# Tuning a nanobody against ArsD

The target was ArsD, the arsenical resistance operon trans-acting repressor from Escherichia coli.

Target sequence: MKMLTVFDPAMCCSTGVCGSDVDQVLVNFSADVQWLKGRGVQIERYNLAHEPMSFVENEKAKAFLEASGAEGLPLLLLDGETVMAGRYPKRAELARWFGIPLEKVGLASTSCCGGKTSCC

Starting nanobody sequence: QVQLVESGGGMVQPGGSLRLSCAASGFPVINYLMSWVRRAPGKGPEWVSTINPRSDETNYADSVKGRFTISRDNAKNTLYLQMNSLKPEDTALYYCAALPQKGGGFHWGQGTQVTVSS

All structures and outcomes here came from computational prediction, and none was measured in an experiment.

## Trial 1: I30G and N52L

With I30G and N52L, the nanobody ranked slightly lower than the starting design, which remained the reference, meaning the best design so far. Neither binder Ile30 in CDR1 nor Asn52 in CDR2 had held a steady contact with the target. The variant could not be placed confidently, so contacts did not explain the dip.

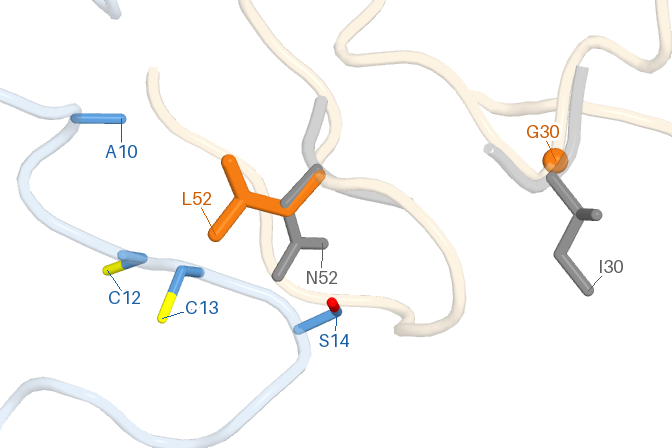
The N52L and I30G sites with target Ala10, Cys12, Cys13 and Ser14, showing old side chains in gray, new ones in orange and target residues in blue. Dashes in these pictures mark polar contacts in a single prediction; only those that persist from model to model count as bonds in the text.

## Trial 2: E57D and P100G

Predicted affinity fell with E57D and P100G, and the pair was dropped. In the reference, binder Glu57 in CDR2 lay against target Cys12, while binder Pro100 in CDR3 rested on target Leu65 and shared a backbone hydrogen bond with Ala70. The variant had no reliable pose, leaving it unclear which replacement was responsible.

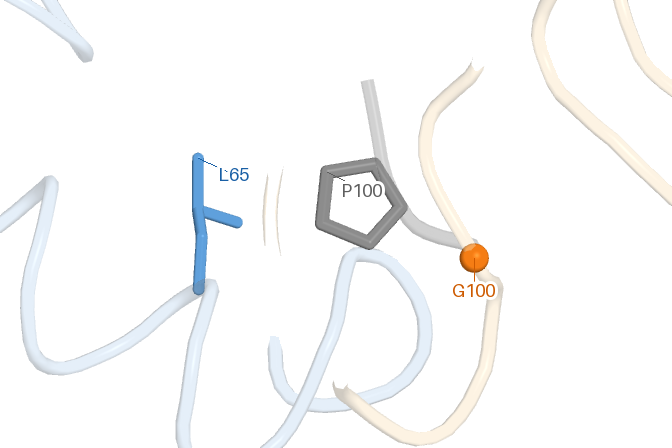
The P100G site beside target Leu65.

## Trial 3: E57S, N59L and Q101M

The combination of E57S, N59L and Q101M was predicted to bind better and became the reference. In CDR2, binder Ser57 gave up the contact with target Cys12, and binder Leu59 only grazed target Ala49, whereas the asparagine had hydrogen-bonded to target His50.

In CDR3, binder Met101 kept the backbone hydrogen bonds to target Ala70 and Glu71 and added packing against Ala70. Binder Phe106 and Trp108 also gained target Phe55 and Pro52, respectively, although binder Val37 lost target Met53. Added nonpolar contact may have outweighed the losses, but no single replacement could be credited.

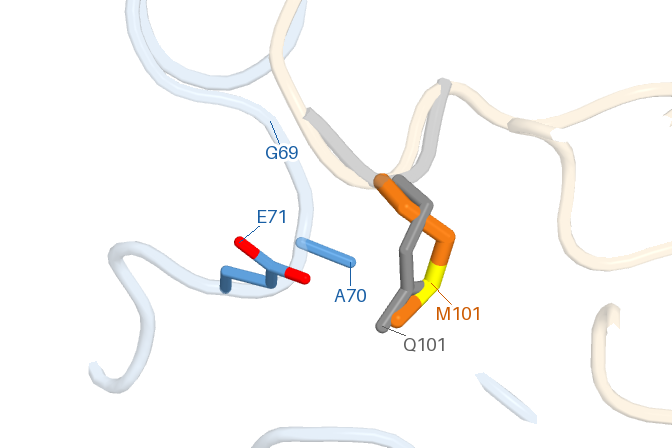
The Q101M site with target Gly69, Ala70 and Glu71.

## Trial 4: P100I and G105R

The CDR3 replacements P100I and G105R ranked far lower and were discarded. Binder Pro100 had contacted target Leu65 and Ala70, and binder Gly105 had brushed target Glu66. A branched isoleucine and a long arginine may have been hard to fit so close to the target, though there was no dependable pose to confirm this.

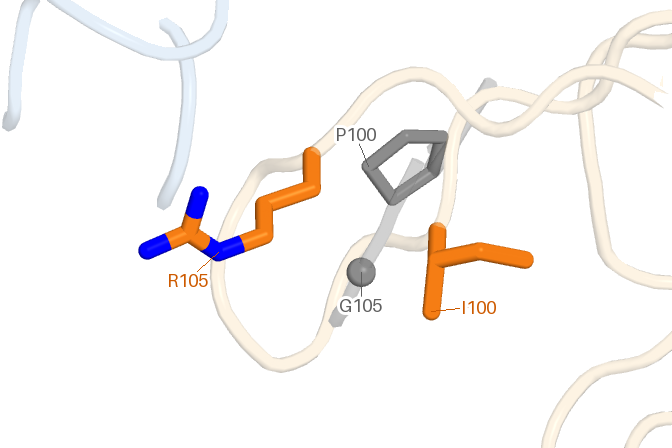
The P100I and G105R sites, with the reference binder laid onto the variant's pose.

## Trial 5: G104D and F106I

Predicted affinity decreased sharply with G104D and F106I, so the reference stood. Binder Gly104 had made a backbone hydrogen bond with target Glu66, and binder Phe106 had covered a hydrophobic patch of target Phe55, Val56 and Leu65. The variant's placement was uncertain. Aspartate could have been repelled by the target glutamate, and isoleucine may have covered the patch less well than a broad aromatic ring.

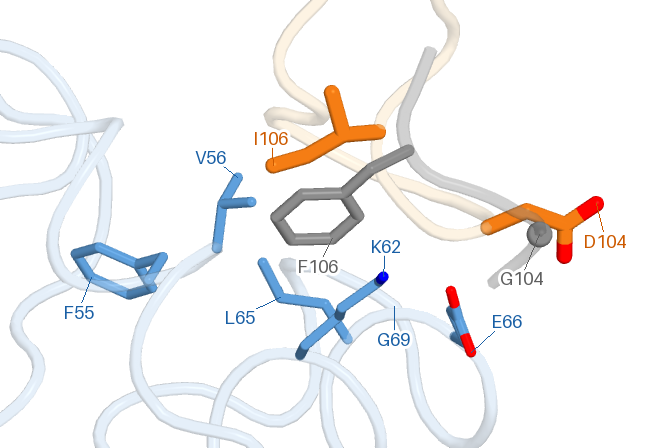
The F106I and G104D sites with target Phe55, Val56, Leu65 and Glu66.

## Trial 6: N52L, R54G and S57D

Together, the CDR2 replacements N52L, R54G and S57D left the ranking about level and were not kept. None of the old side chains had a steady target contact, and neither did binder Gly54. Binder Leu52 lightly touched target Ala10 to Cys12 and Ala49, and binder Asp57 grazed target Cys12. Gains and losses elsewhere may have balanced, and these peripheral positions appeared tolerant even of a shift in charge.

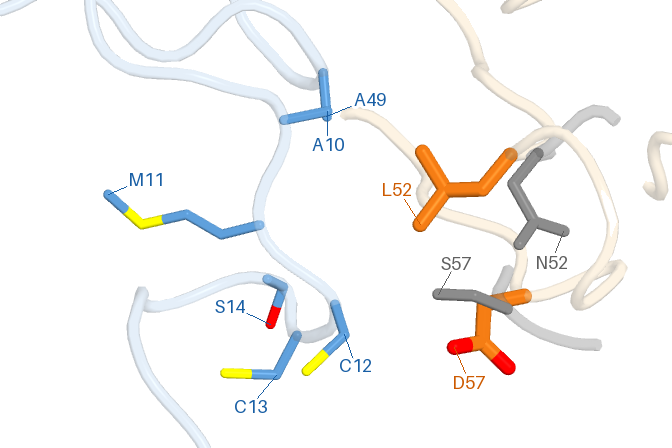
The N52L and S57D sites with target Ala10 to Ser14 and Ala49.

## Trial 7: S35V and P100G

The variant with S35V and P100G came out ahead in the prediction and became the reference. Binder position 35, in CDR1, traded a light touch on target Ala49 for one on Pro52. Binder Gly100 lost the proline's packing on target Leu65 but kept the backbone bond to Ala70.

Nearby, binder Leu99 shifted from target Pro52 to Leu65 and Ala70, and binder Gly105 gained a backbone hydrogen bond with target Leu65. Removing the rigid ring may have let CDR3 settle differently. Since P100G had also been in the lower-ranked pair of trial 2, any benefit probably depended on the accompanying residues.

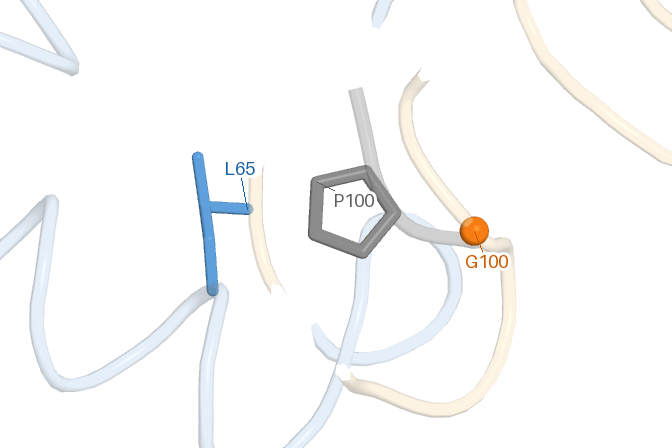
The P100G site and target Leu65.

## Trial 8: N52L and L99V

Predicted affinity rose with N52L and L99V, and both were carried forward. Binder position 52 stayed marginal, grazing target Ala10 and Ala49 instead of Ala10 and Ser14. Binder Val99 only brushed target Leu48, Leu65 and Ala70, against which leucine had packed, while binder Phe106 left target Leu48 and regained Phe55. The shorter valine may have made room for the ring to sit better, although its effect was not isolated.

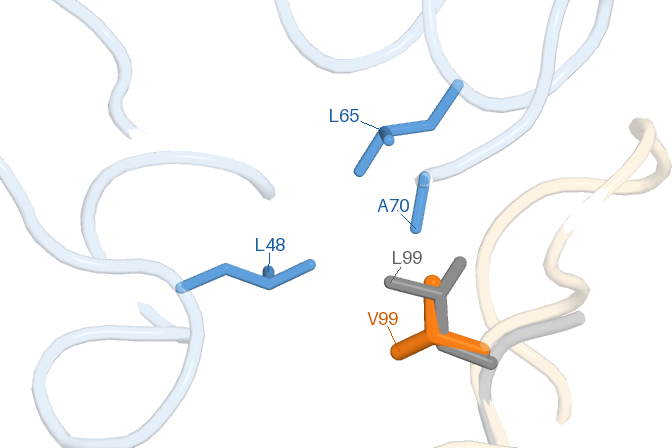
The L99V site with target Leu48, Leu65 and Ala70.

## Trial 9: I30G and M101L

With I30G and M101L, the design was predicted to bind worse and was set aside. Binder position 30 had no steady contact either way. Binder Met101 had packed against target Ala70 and Glu71 and bonded to their backbone, whereas leucine merely skimmed target Leu65 and Gly69. The salt bridge from binder Lys102 to target Glu71 also disappeared, suggesting that this stretch of CDR3 had slipped.

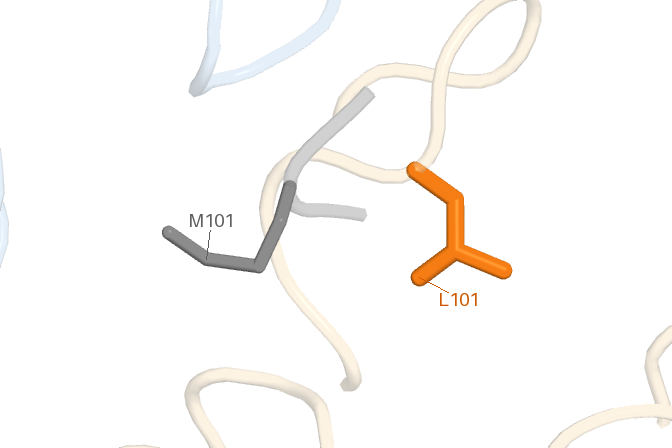
The M101L site, with the reference binder superimposed on the variant's pose.

## Trial 10: V99M and G105K

The pair V99M and G105K came out behind in the prediction, leaving the reference unchanged. Binder Met99 packed against target Leu48 and Pro52, making firmer contact than valine had. However, binder Lys105 lost the glycine's backbone bond to target Leu65 and only grazed Glu66, and binder Met101 lost its bond to target Ala70. The extra packing apparently did not repay the disturbed backbone pairing.

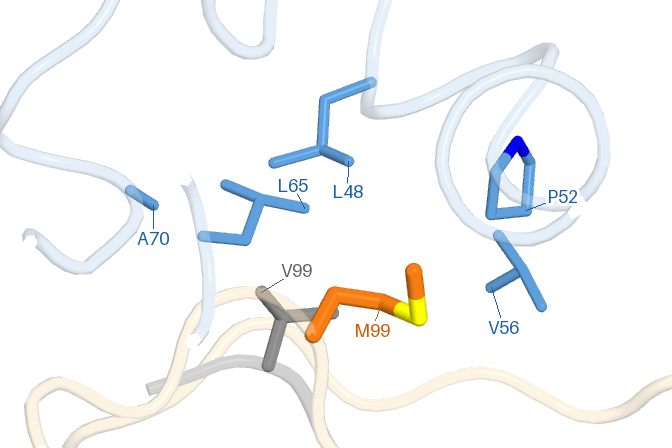
The V99M site with target Leu48, Pro52, Val56, Leu65 and Ala70.

## Trial 11: G100S and K102N

Predicted affinity hardly moved with G100S and K102N, and neither was adopted. Binder Ser100 kept the backbone bond to target Ala70. Binder Asn102 gave up the lysine's salt bridge and packing with target Glu71 for light contacts along Ser68 to Glu71. That charge pair therefore seemed dispensable, as salt bridges often are when water competes for both partners.

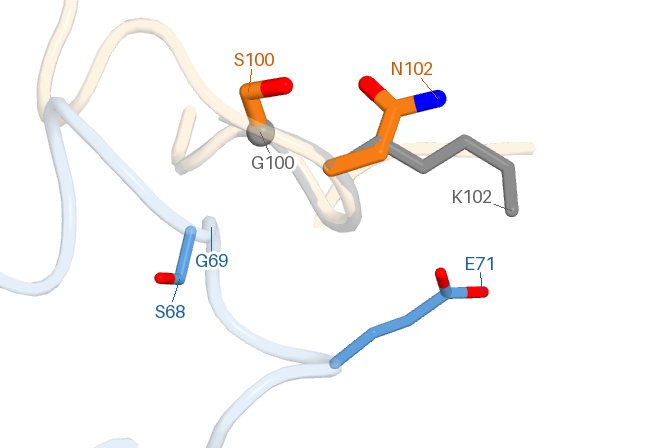
The K102N and G100S sites with target Ser68, Gly69 and Glu71.

## Trial 12: M101Q and K102R

A variant carrying M101Q and K102R ranked about the same, so the reference was retained. Binder Gln101 lost the methionine's packing but preserved the backbone bonds to target Ala70 and Glu71, and binder Arg102 maintained the salt bridge to target Glu71. At position 101, backbone placement seemed to matter more than methionine itself.

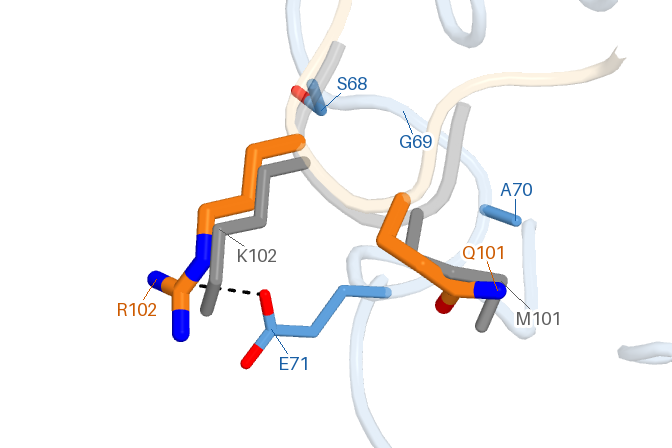
The M101Q and K102R sites with target Ser68 to Glu71.

## Trial 13: V99L, G103V and F106M

Predicted affinity fell steeply with V99L, G103V and F106M, and all were rejected. Binder Leu99 packed against target Pro52, while binder Met106 lost the ring's contacts with target Pro52 and Phe55, keeping Val56 and Leu65 and adding Lys62. Binder Gly103 had skimmed target Leu65 to Gly69, but valine made no steady contact there. Binder Met101 also let go of target Ala70, so the cost was probably spread across the loop.

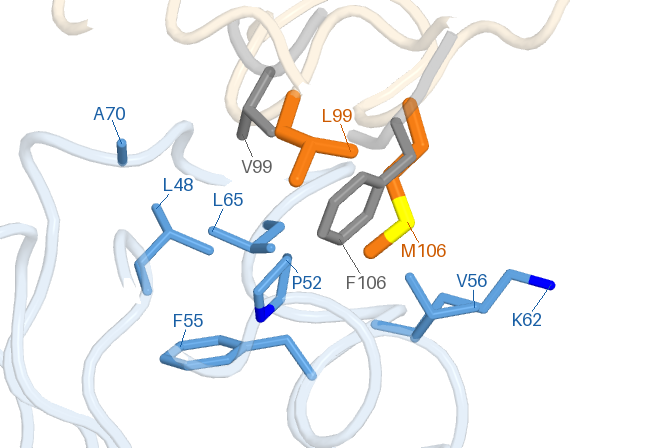
The F106M and V99L sites with target Leu48, Pro52, Phe55, Val56, Lys62 and Leu65.

## Trial 14: T50F and K102Q

With T50F and K102Q, the design was predicted to bind far worse and was abandoned. Binder Thr50 in CDR2 had packed against target Ala49 and hydrogen-bonded to its backbone, and binder Lys102 had paired with target Glu71. No trustworthy pose emerged. Because trial 11 had tolerated losing that salt bridge, the likelier cause was phenylalanine, which is much bulkier than threonine and lacks its hydroxyl.

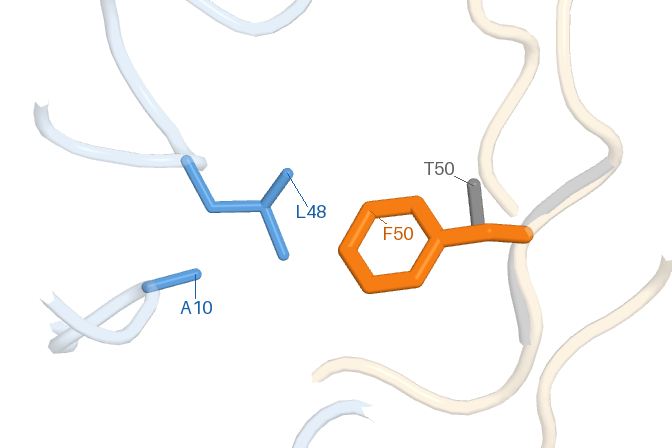
The T50F site with target Ala10 and Leu48, with the reference binder laid onto the variant's pose.

## Trial 15: V35S, M101L and G103H

The set V35S, M101L and G103H ranked far lower and was not retained. Binder Ser35 grazed target Ala49 instead of Pro52. Binder Leu101 kept the backbone bonds but stopped packing against target Ala70, and binder His103 skimmed the same residues as glycine had. Binder Val37 also lost target Met53. These modest changes did not explain so large a drop.

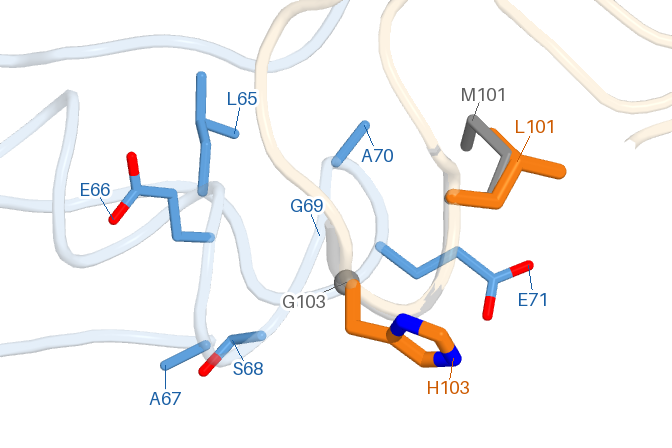
The M101L and G103H sites with target Leu65 to Glu71.

## Trial 16: S57W and K102H

The replacements S57W and K102H came out roughly even in the prediction, and the reference stayed. Unlike serine, binder Trp57 packed against target Cys12, Thr15 and Val17. Binder His102 still lay against target Glu71, with a hydrogen bond replacing the salt bridge. As in trial 6, more contact around target Cys12 brought no evident reward.

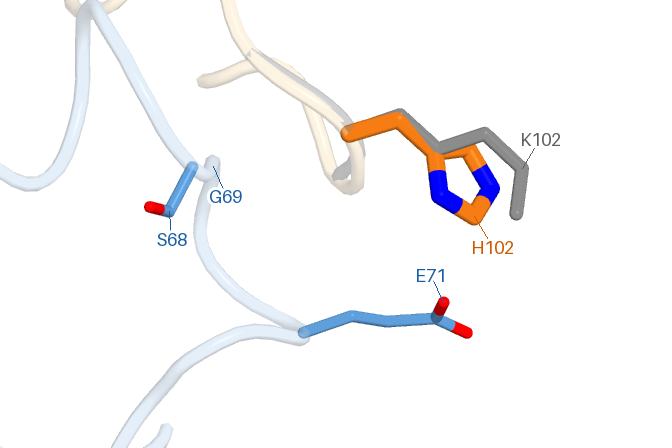
The K102H site with target Ser68, Gly69 and Glu71.

## Trial 17: G104F and F106W

Predicted affinity decreased with G104F and F106W, which were both dropped. Binder Trp106 kept the phenylalanine's partners and added target Leu48. However, binder Phe104 lost the glycine's backbone bond to target Glu66, and binder Met101 lost its bond and packing with target Ala70. As in trial 10, added bulk may have pushed the loop out of register.

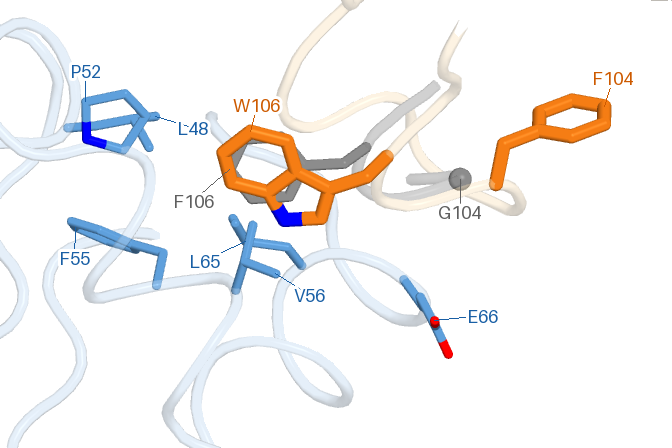
The F106W and G104F sites with target Leu48, Pro52, Phe55, Val56, Leu65 and Glu66.

## Trial 18: L59N and K102R

The design with L59N and K102R ranked lower and was not adopted. Binder Leu59 had packed against target Cys12 and Ala49, whereas asparagine only brushed target Ala49 and His50. Binder Arg102 kept the salt bridge to target Glu71 but lost its packing there. Since K102R had been tolerated in trial 12, losing the nonpolar leucine was the more plausible cause.

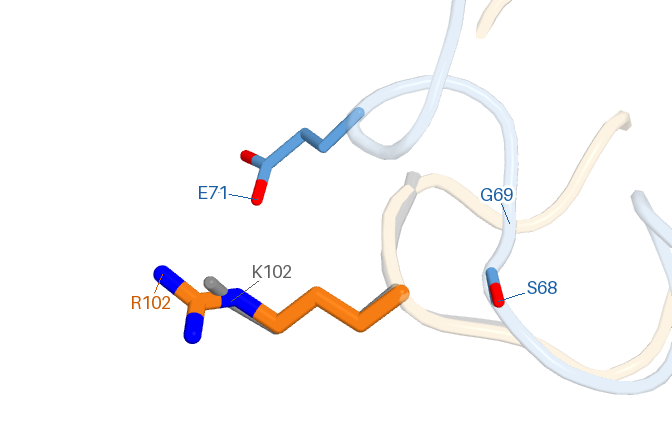
The K102R site with target Ser68, Gly69 and Glu71.

## The final design and what ArsD favored

The best design was the reference from trial 8, carrying S35V, N52L, E57S, N59L, L99V, P100G and Q101M. It ranked far higher than the start, and its interface was predicted with moderate confidence.

Final nanobody sequence: QVQLVESGGGMVQPGGSLRLSCAASGFPVINYLMVWVRRAPGKGPEWVSTILPRSDSTLYADSVKGRFTISRDNAKNTLYLQMNSLKPEDTALYYCAAVGMKGGGFHWGQGTQVTVSS

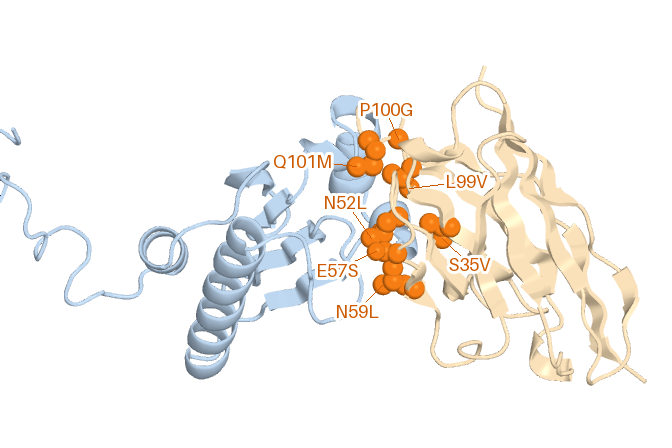
The whole final complex, with the target in pale blue, the binder in pale orange and side chains that differ from the start as orange spheres.

The predictions favored a CDR3 whose backbone paired with the target's: binder Gly100 with target Ala70, binder Met101 with target Ala70 and Glu71, and binder Gly104 and Gly105 with target Glu66 and Leu65, respectively. The favored loops had a compact valine at 99, glycine or serine at 100, methionine or glutamine at 101, and glycines from 103 to 105.

Hydrophobic packing carried much of the remaining interface. Binder Phe106 covered target Pro52, Phe55, Val56 and Leu65, the binder's framework residues Val37, Pro45 and Trp108 met target Met53, and binder Leu33 lay against target Ala10 and Leu48. Binder Trp47 and the small, polar Thr50 hydrogen-bonded to the backbone of target Ala49, with a nonpolar leucine favored nearby at binder position 59. Binder position 57 accepted varied side chains, and 102 accepted several polar ones.

Because replacements always came in groups, these preferences remained inferences. The predictions disfavored designs with bulk at binder position 50 or in place of the CDR3 glycines at 103 to 105, leucine at 101, or a nonaromatic residue at 106, as well as designs that gained side-chain packing at the expense of backbone hydrogen bonds.